Engineer: This site mixes exposed backbone and small polar groups, which need hydrogen-bond partners once water is displaced, with tryptophans, prolines and other nonpolar side chains. How does an 80-residue minibinder satisfy both? The target is a probable nicotinate-nucleotide adenylyltransferase from Akkermansia.

Target sequence: MTVKLCIFGGSFDPVHEGHVCMAEHARKYCGMDRVLFMPCSLSPLKEQAPSVTDDQRCRMIELAVQGLDWAMLDRTDLELPPPSWSWRVAERTAERYPGAELFWLMGKDQWDSLEQWGRWEYLSSLVTFIVYRRGGVPSPRKGVRALFIEGDEPASSTRIRHDLRSGVCPVPHLNRKVEALIRREGLYGTARV

Starting binder: MRERLRRVLREGKGKGDYQGELRLSSHVLYLRISPNHVSVIVYSALNEDSPSQFAWESLSEEDREAIREVIEEEGFRLLS

Backbone model:
Amino acid sequence: MTVKLCIFGGSFDPVHEGHVCMAEHARKYCGMDRVLFMPCSLSPLKEQAPSVTDDQRCRMIELAVQGLDWAMLDRTDLELPPPSWSWRVAERTAERYPGAELFWLMGKDQWDSLEQWGRWEYLSSLVTFIVYRRGGVPSPRKGVRALFIEGDEPASSTRIRHDLRSGVCPVPHLNRKVEALIRREGLYGTARV
Amino acid sequence: MRERLRRVLREGKGKGDYQGELRLSSHVLYLRISPNHVSVIVYSALNEDSPSQFAWESLSEEDREAIREVIEEEGFRLLS
């Protein structure tokens, strides 16, 4: 039996219940053995200076997936020099898990813009995409392996950061242990407790 | 675009290594400005939380030409 590993890349700033839901759907409906939560470096991707460290985001992921034997933090992207191209992340992951069948979990907006990704055809040769989308008809691409799963309530890290700055407590869609860590360390504009 | 790009480049002049951003309609340009050269990295404008690194060629030919012209006018070499 070939092990099926799903790369789930993102900022995870912070990780939230929508992320875990997407990963759970990939496991349940596409048969993934493991989902690798793979945070990327923040600095070139935000309009504002980062307020958290890579280690803090990694710890939040560990809390969010605690108790899920099919989900884990994977630091492969962070260990690459930024900017870490998706094809390079896929290559390195294949090297670390030889013989595994690799999948790449993404949203519909990423799928619709796949052809703009650097070396996207090469990436397509390394992975099968899992496209998380709101209902409707699957949108396959000729010559690209893809599986389509439905989901239509994505939480947003941007909204969560806004809620945290605004004093909302508890913040909707945020894991309670993750929120506790955020407040204990004074992250995202919260008062340190 | 051209005037905003000039402003970012001028903010980075003389500061050793400087990092700047320029947001376009569909793309975000991340600029690494060194004393003699500029690297441009292209991202999607639509998804800050799940970043997608786009190829340089995802920019229109007009935008690519304009970016190169302004970078060279400001005294830098474009590396992409």

Analyst: The structures are computed, and every verdict on binding is a prediction drawn from a modeled interface rather than a measurement. At the start, the binder's loop from Asn47 to Ser58 runs past target Ser11, Gln110 and Trp117, while its strands lie against target Pro44, Leu45 and Pro83. Each trial is compared with the parent sequence, the best design up to that point.

Engineer: What happens with binder Arg32 to Leu in the second strand, together with Ser52 to Asn in the loop?

Analyst: The pair is predicted to impair binding and is dropped. Arg32 hydrogen-bonds to the backbone of target Pro82, which a leucine side chain cannot do, and Ser52 rests against target Trp117. Neither replacement is placed reliably, and either could be responsible.

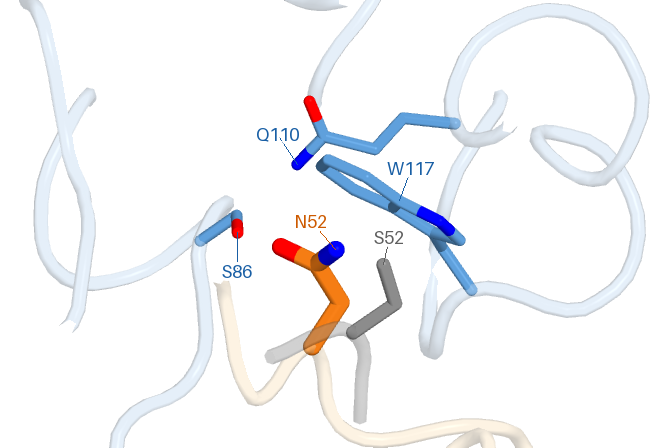
Binder Ser52 to Asn near target Ser86, Gln110 and Trp117, with the old side chain gray, the new one orange and target residues blue. In every panel, a dashed line is a polar contact in that particular model; the discussion ignores those that don't recur across predictions.

Engineer: And Glu48 to Met, in the binder's loop?

Analyst: It ranks lower, so glutamate stays. Glu48 hydrogen-bonds through its backbone to target Ser11. Methionine could in principle keep that bond, but its position is uncertain. The spot may prefer a polar side chain.

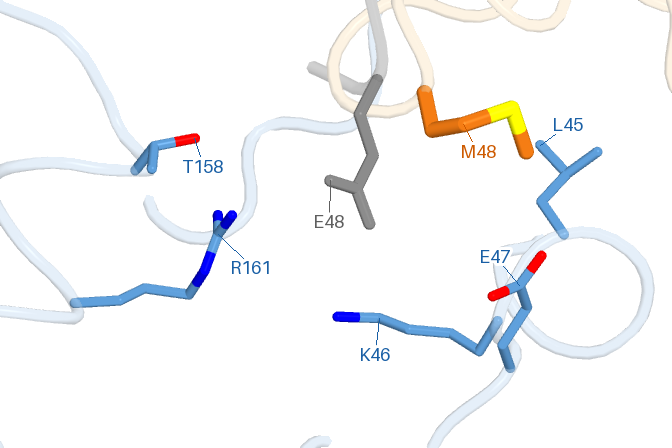
Binder Glu48 to Met, with target Lys46, Thr158 and Arg161.

Engineer: What about two loop changes, Gln53 to Glu and Phe54 to Ile?

Analyst: That is a predicted loss, and neither is kept. Binder Gln53 lies against target Pro83 and Trp85 and bonds to the backbone of Ser84 and Gly118, while binder Phe54 covers target Ser113, Gln116 and Trp117. The new arrangement is unresolved, and this trial cannot separate the added charge from the missing ring.

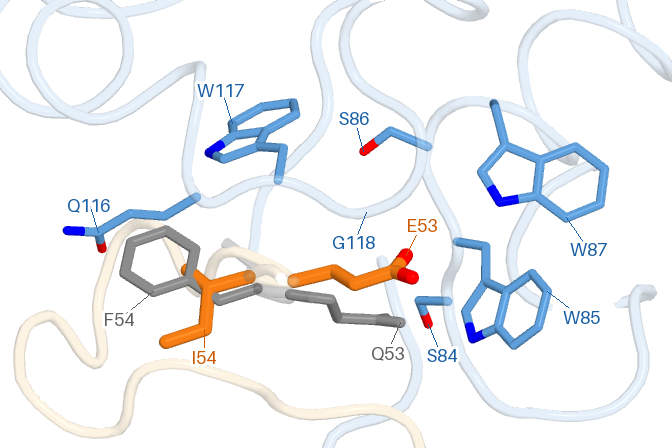
Binder Gln53 to Glu and Phe54 to Ile, with target Trp85, Gln116 and Trp117.

Engineer: How does Phe54 to Val fare alone?

Analyst: It ranks lower, and the binder retains phenylalanine. Valine has no dependable placement, but a short, branched side chain probably cannot span the target surface from Ser113 to Trp117 as the ring does.

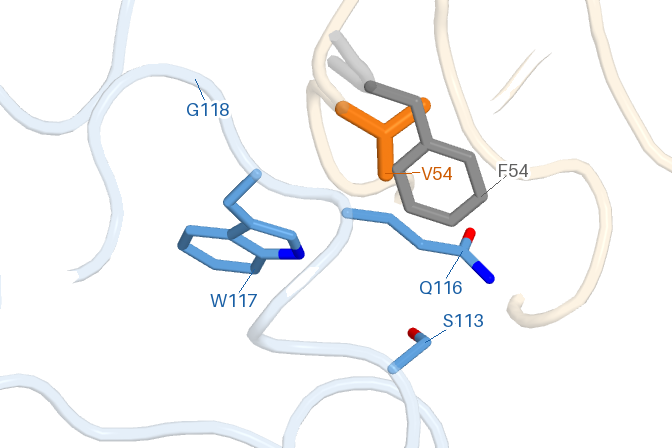
Binder Phe54 to Val, with target Ser113, Gln116 and Trp117.

Engineer: What does Gln19 to Arg do in the binder's first strand?

Analyst: Predicted binding is about the same, so the parent sequence stands. Gln19 has no consistent partner on the target, and the model gives arginine no clear position.

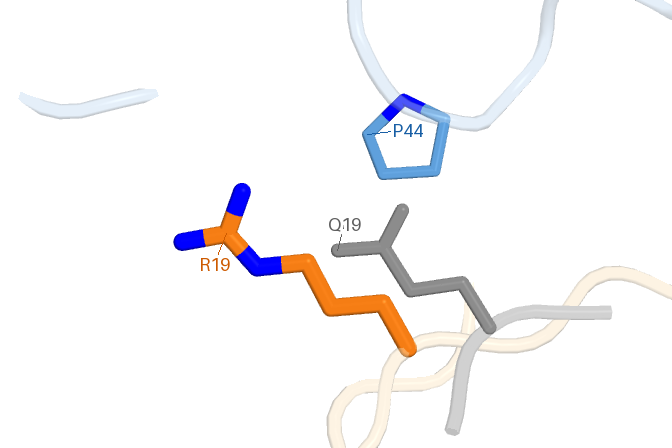
Binder Gln19 to Arg, with target Pro44.

Engineer: And Pro51 to Thr, in the loop?

Analyst: This is predicted to impair binding and is set aside. Binder Pro51 nestles against target Cys40 and Leu45. Where threonine would sit is unclear. Proline offers a nonpolar ring and restricts the backbone, so the change may cost both fit and loop shape.

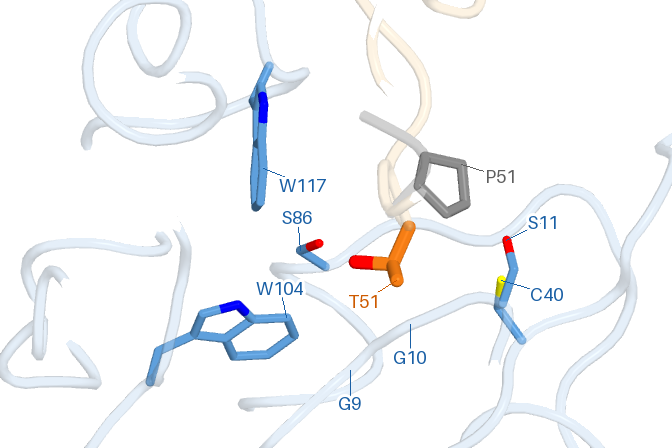
Binder Pro51 to Thr, with target Gly10, Ser11 and Cys40.

Engineer: What about Glu21 to Phe, in the first strand?

Analyst: It is a predicted gain, and Phe21 enters the parent sequence. The binder's glutamate only grazes target Pro44, Lys46 and Glu47, and phenylalanine just brushes Pro44 and Lys46, so the contacts explain little. Removing a negative charge near target Glu47 is one possible reason.

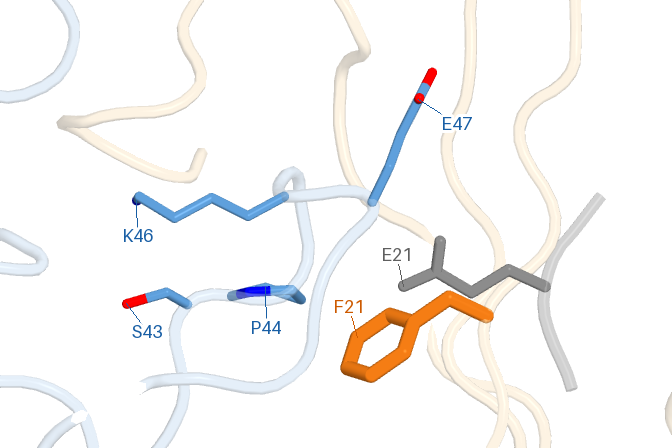
Binder Glu21 to Phe, with target Pro44, Lys46 and Glu47.

Engineer: How does Gln53 to Asp compare, in the loop?

Analyst: It ranks higher and is carried forward. In this parent sequence, Gln53 touches target Pro83 and Trp85 and bonds to the Trp85 backbone. Aspartate keeps the Trp85 packing and the backbone bond to target Gly118, but now sits against target Ser86, hydrogen-bonding to both its backbone and its hydroxyl. The shorter side chain seems to put a carboxylate just where those donors can reach it. Elsewhere, binder Tyr30, Ile41 and Leu46 gain contact with target Pro83, Trp85 and Asp109, respectively.

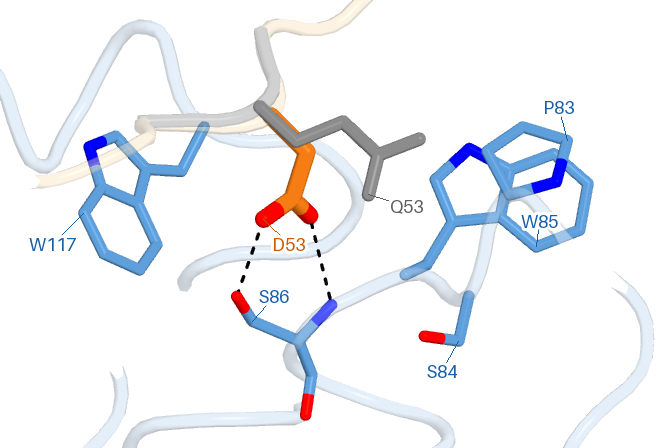
Binder Gln53 to Asp, with target Pro83, Trp85 and Ser86.

Engineer: Suppose Gln19 to Arg comes with Ser39 to Gln, in the third strand?

Analyst: Together they are predicted to improve binding, and both are kept. Neither original binder residue has a steady contact. Arg19 now hydrogen-bonds to target Ser43 and Gln39 skims target Pro83, while binder Tyr30 loses its contact with that proline. Arginine alone makes no clear difference in an earlier parent sequence and Gln39 is not tested alone, so the credit belongs to the pair.

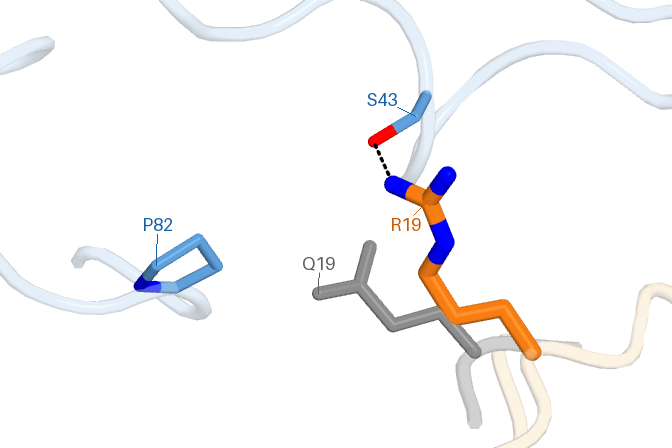
Binder Gln19 to Arg, with target Ser43 and Pro82.

Engineer: What follows from Phe54 to Arg, in the binder's loop?

Analyst: A large predicted loss, so phenylalanine remains. Arginine cannot be located with confidence. It replaces the ring lying on target Ser113, Gln116 and Trp117 with a flexible, charged group that is costly to strip of water. Alongside the valine result, this suggests that the patch prefers a broad nonpolar face.

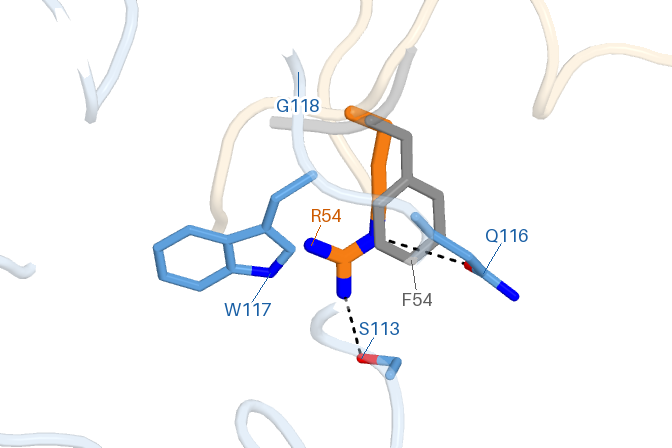
Binder Phe54 to Arg, with target Ser113, Gln116 and Trp117.

Engineer: And Ser50 to Leu, in the same loop?

Analyst: The design ranks higher and becomes the parent sequence. Binder Leu50 preserves serine's backbone bond to target Gln110 and also reaches target Phe8 and Met22, plausibly filling nonpolar space that serine leaves open. Its neighbors adjust too. Binder Ser52 gains a hydrogen bond to target Trp117. Binder Asp49 gains one to target His19, while giving up its bonds to Thr158 and its salt bridge with Arg161.

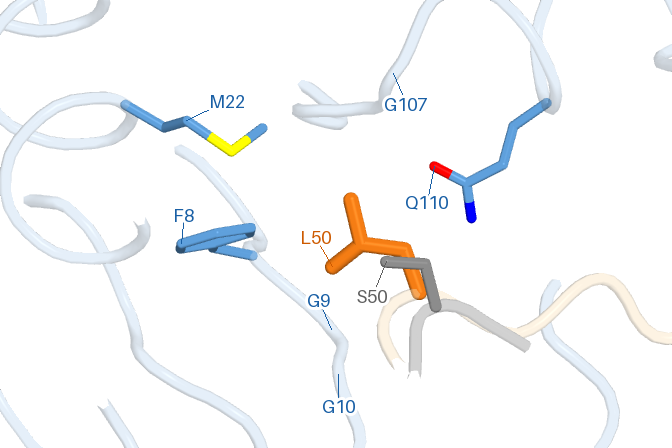
Binder Ser50 to Leu, with target Phe8, Met22 and Gln110.

Engineer: What does the loop change Asp53 to Glu do?

Analyst: It is predicted to impair binding, and the binder keeps aspartate. Glutamate still lies on target Trp85 and bonds to the backbone of Trp85, Ser86 and Gly118, but it loses the packing against Ser86 and the bond to its hydroxyl. The charge is unchanged, and glutamine also ranks below aspartate, so length appears to matter.

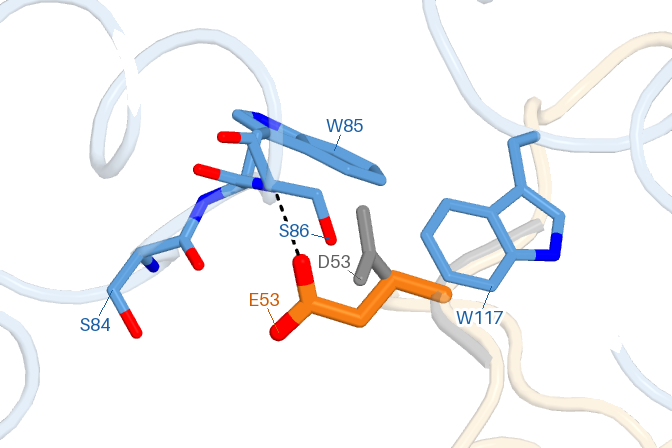
Binder Asp53 to Glu, with target Trp85 and Ser86.

Engineer: How about Asp49 to Leu, also in the loop?

Analyst: It ranks far lower and is discarded. Binder Asp49 hydrogen-bonds to target His19 and Ser157 and pairs backbone to backbone with Ser11. Leucine's placement is uncertain, but its side chain cannot hydrogen-bond and probably leaves polar groups unsatisfied. Adjacent loop positions can thus call for opposite chemistry.

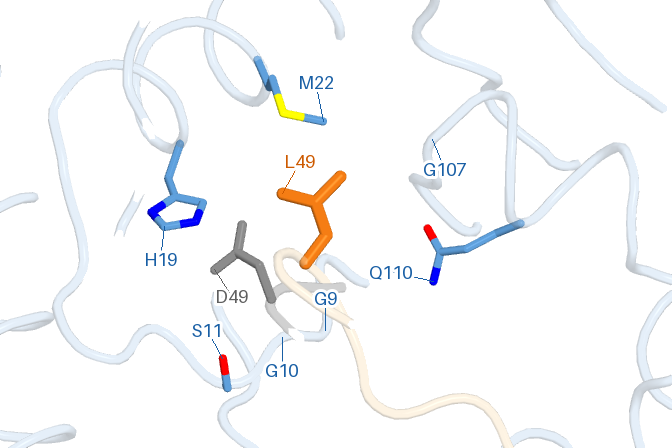
Binder Asp49 to Leu, with target Ser11, His19 and Met22.

Engineer: And His27 to Met, in the binder's second strand?

Analyst: The result is a predicted loss, so histidine stays. Both side chains make only glancing contact with target Gln116. The bond from binder Arg19 to target Ser43 disappears elsewhere, but the local contacts do not explain the outcome.

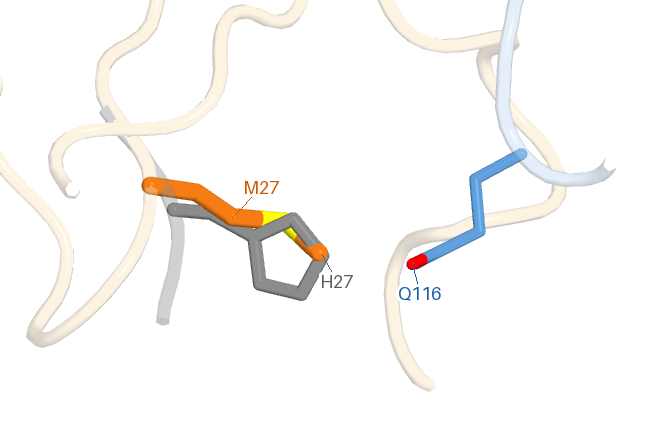
Binder His27 to Met, with target Gln116.

Engineer: What about Tyr30 to Trp with Ile41 to Tyr, in the second and third strands?

Analyst: They rank about level with the parent sequence and are not adopted. Binder Trp30 keeps tyrosine's contact with target Pro44, adding Pro83 and a bond to the Ser43 backbone. Binder Tyr41 covers target Pro83 and Trp85 as isoleucine does. The bond from binder Ser52 to target Trp117 is lost, so gains and losses may cancel.

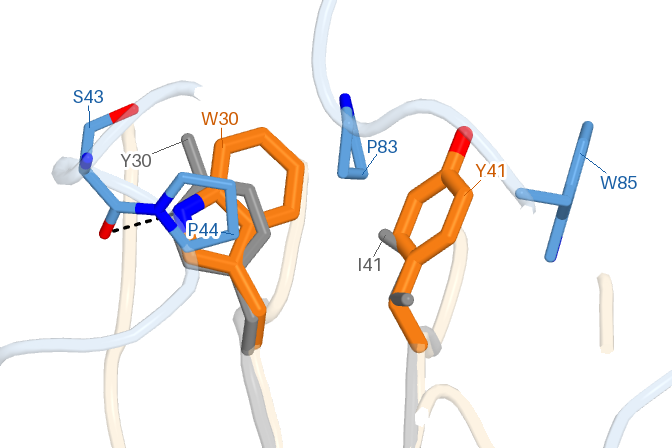
Binder Tyr30 to Trp and Ile41 to Tyr, with target Ser43, Pro44, Pro83 and Trp85.

Engineer: How does Glu48 to Gln fare in the loop?

Analyst: Predicted binding is essentially unchanged, and glutamate is retained. In this parent sequence, Glu48 forms salt bridges with target Lys46 and Arg161. Glutamine forfeits them, keeps the backbone bond to target Ser11 and adds a bond to the Leu45 backbone, while binder Arg19 loses its bond to target Ser43. Given the earlier methionine result, polarity may matter more here than charge.

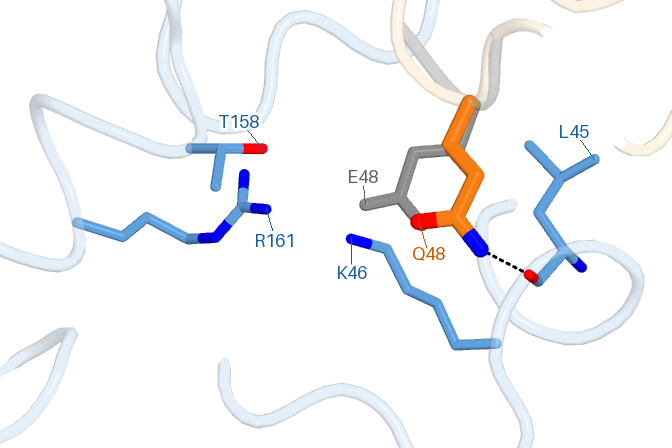
Binder Glu48 to Gln, with target Leu45, Lys46 and Arg161.

Engineer: And Phe21 to Val, in the first strand?

Analyst: It ranks about the same, so phenylalanine stays. Binder Phe21 by now rests on target Lys46 and Glu47, and valine touches these plus Pro44. Binder Arg4 and Arg23 gain contacts with target Glu47, while the bond from binder Arg19 to target Ser43 drops out. The ring seems dispensable, which fits the idea that the earlier predicted gain comes from removing glutamate.

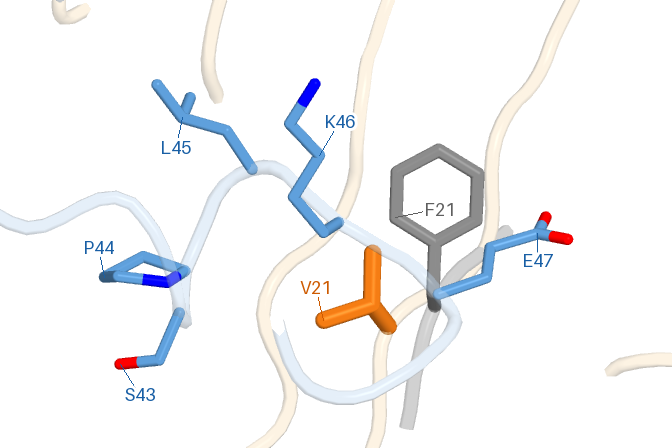
Binder Phe21 to Val, with target Pro44, Lys46 and Glu47.

Engineer: Which design is best overall?

Analyst: The one carrying Gln19 to Arg, Glu21 to Phe, Ser39 to Gln, Ser50 to Leu and Gln53 to Asp. It ranks far higher than the start, and its interface is predicted with confidence.

Final binder: MRERLRRVLREGKGKGDYRGFLRLSSHVLYLRISPNHVQVIVYSALNEDLPSDFAWESLSEEDREAIREVIEEEGFRLLS

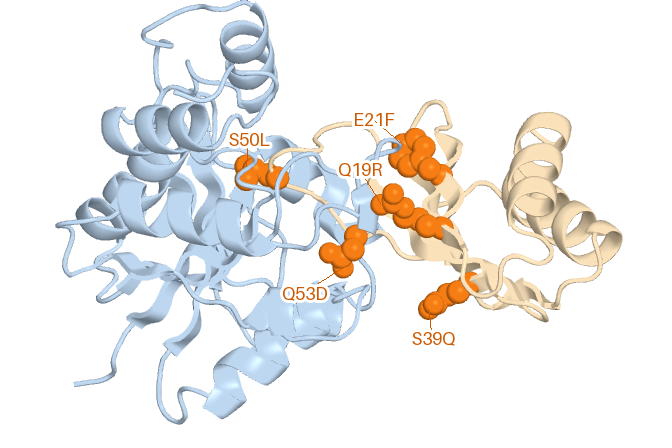
The whole final complex, with the target pale blue, the binder pale orange and side chains that differ from the start as orange spheres.

Engineer: So what does this target want from a binder?

Analyst: The predictions favor a loop that matches the site residue by residue. On the polar side, binder Asp49 serves target His19 and Ser157, the short Asp53 serves target Ser86, and position 48 accepts glutamate or glutamine. On the nonpolar side, binder Leu50 meets target Phe8 and Met22, Pro51 meets target Cys40 and Leu45, and Phe54 covers the patch around target Trp117. Backbone bonds tie this loop to target Ser11, Gln110, Gln116 and Gly118.

The binder's strands cover target Pro44, Leu45, Pro83 and Trp85 with Tyr30, Ile41 and Tyr43, and enlarging the first two together brings no predicted benefit. Position 21 does well with either nonpolar residue tried, and Arg19 and Gln39 are favored as a pair. The predictions argue most strongly against leucine at binder position 49 and arginine at 54. They also disfavor shrinking Phe54, lengthening Asp53, threonine at 51, methionine at 27 or 48, and Leu32 combined with Asn52.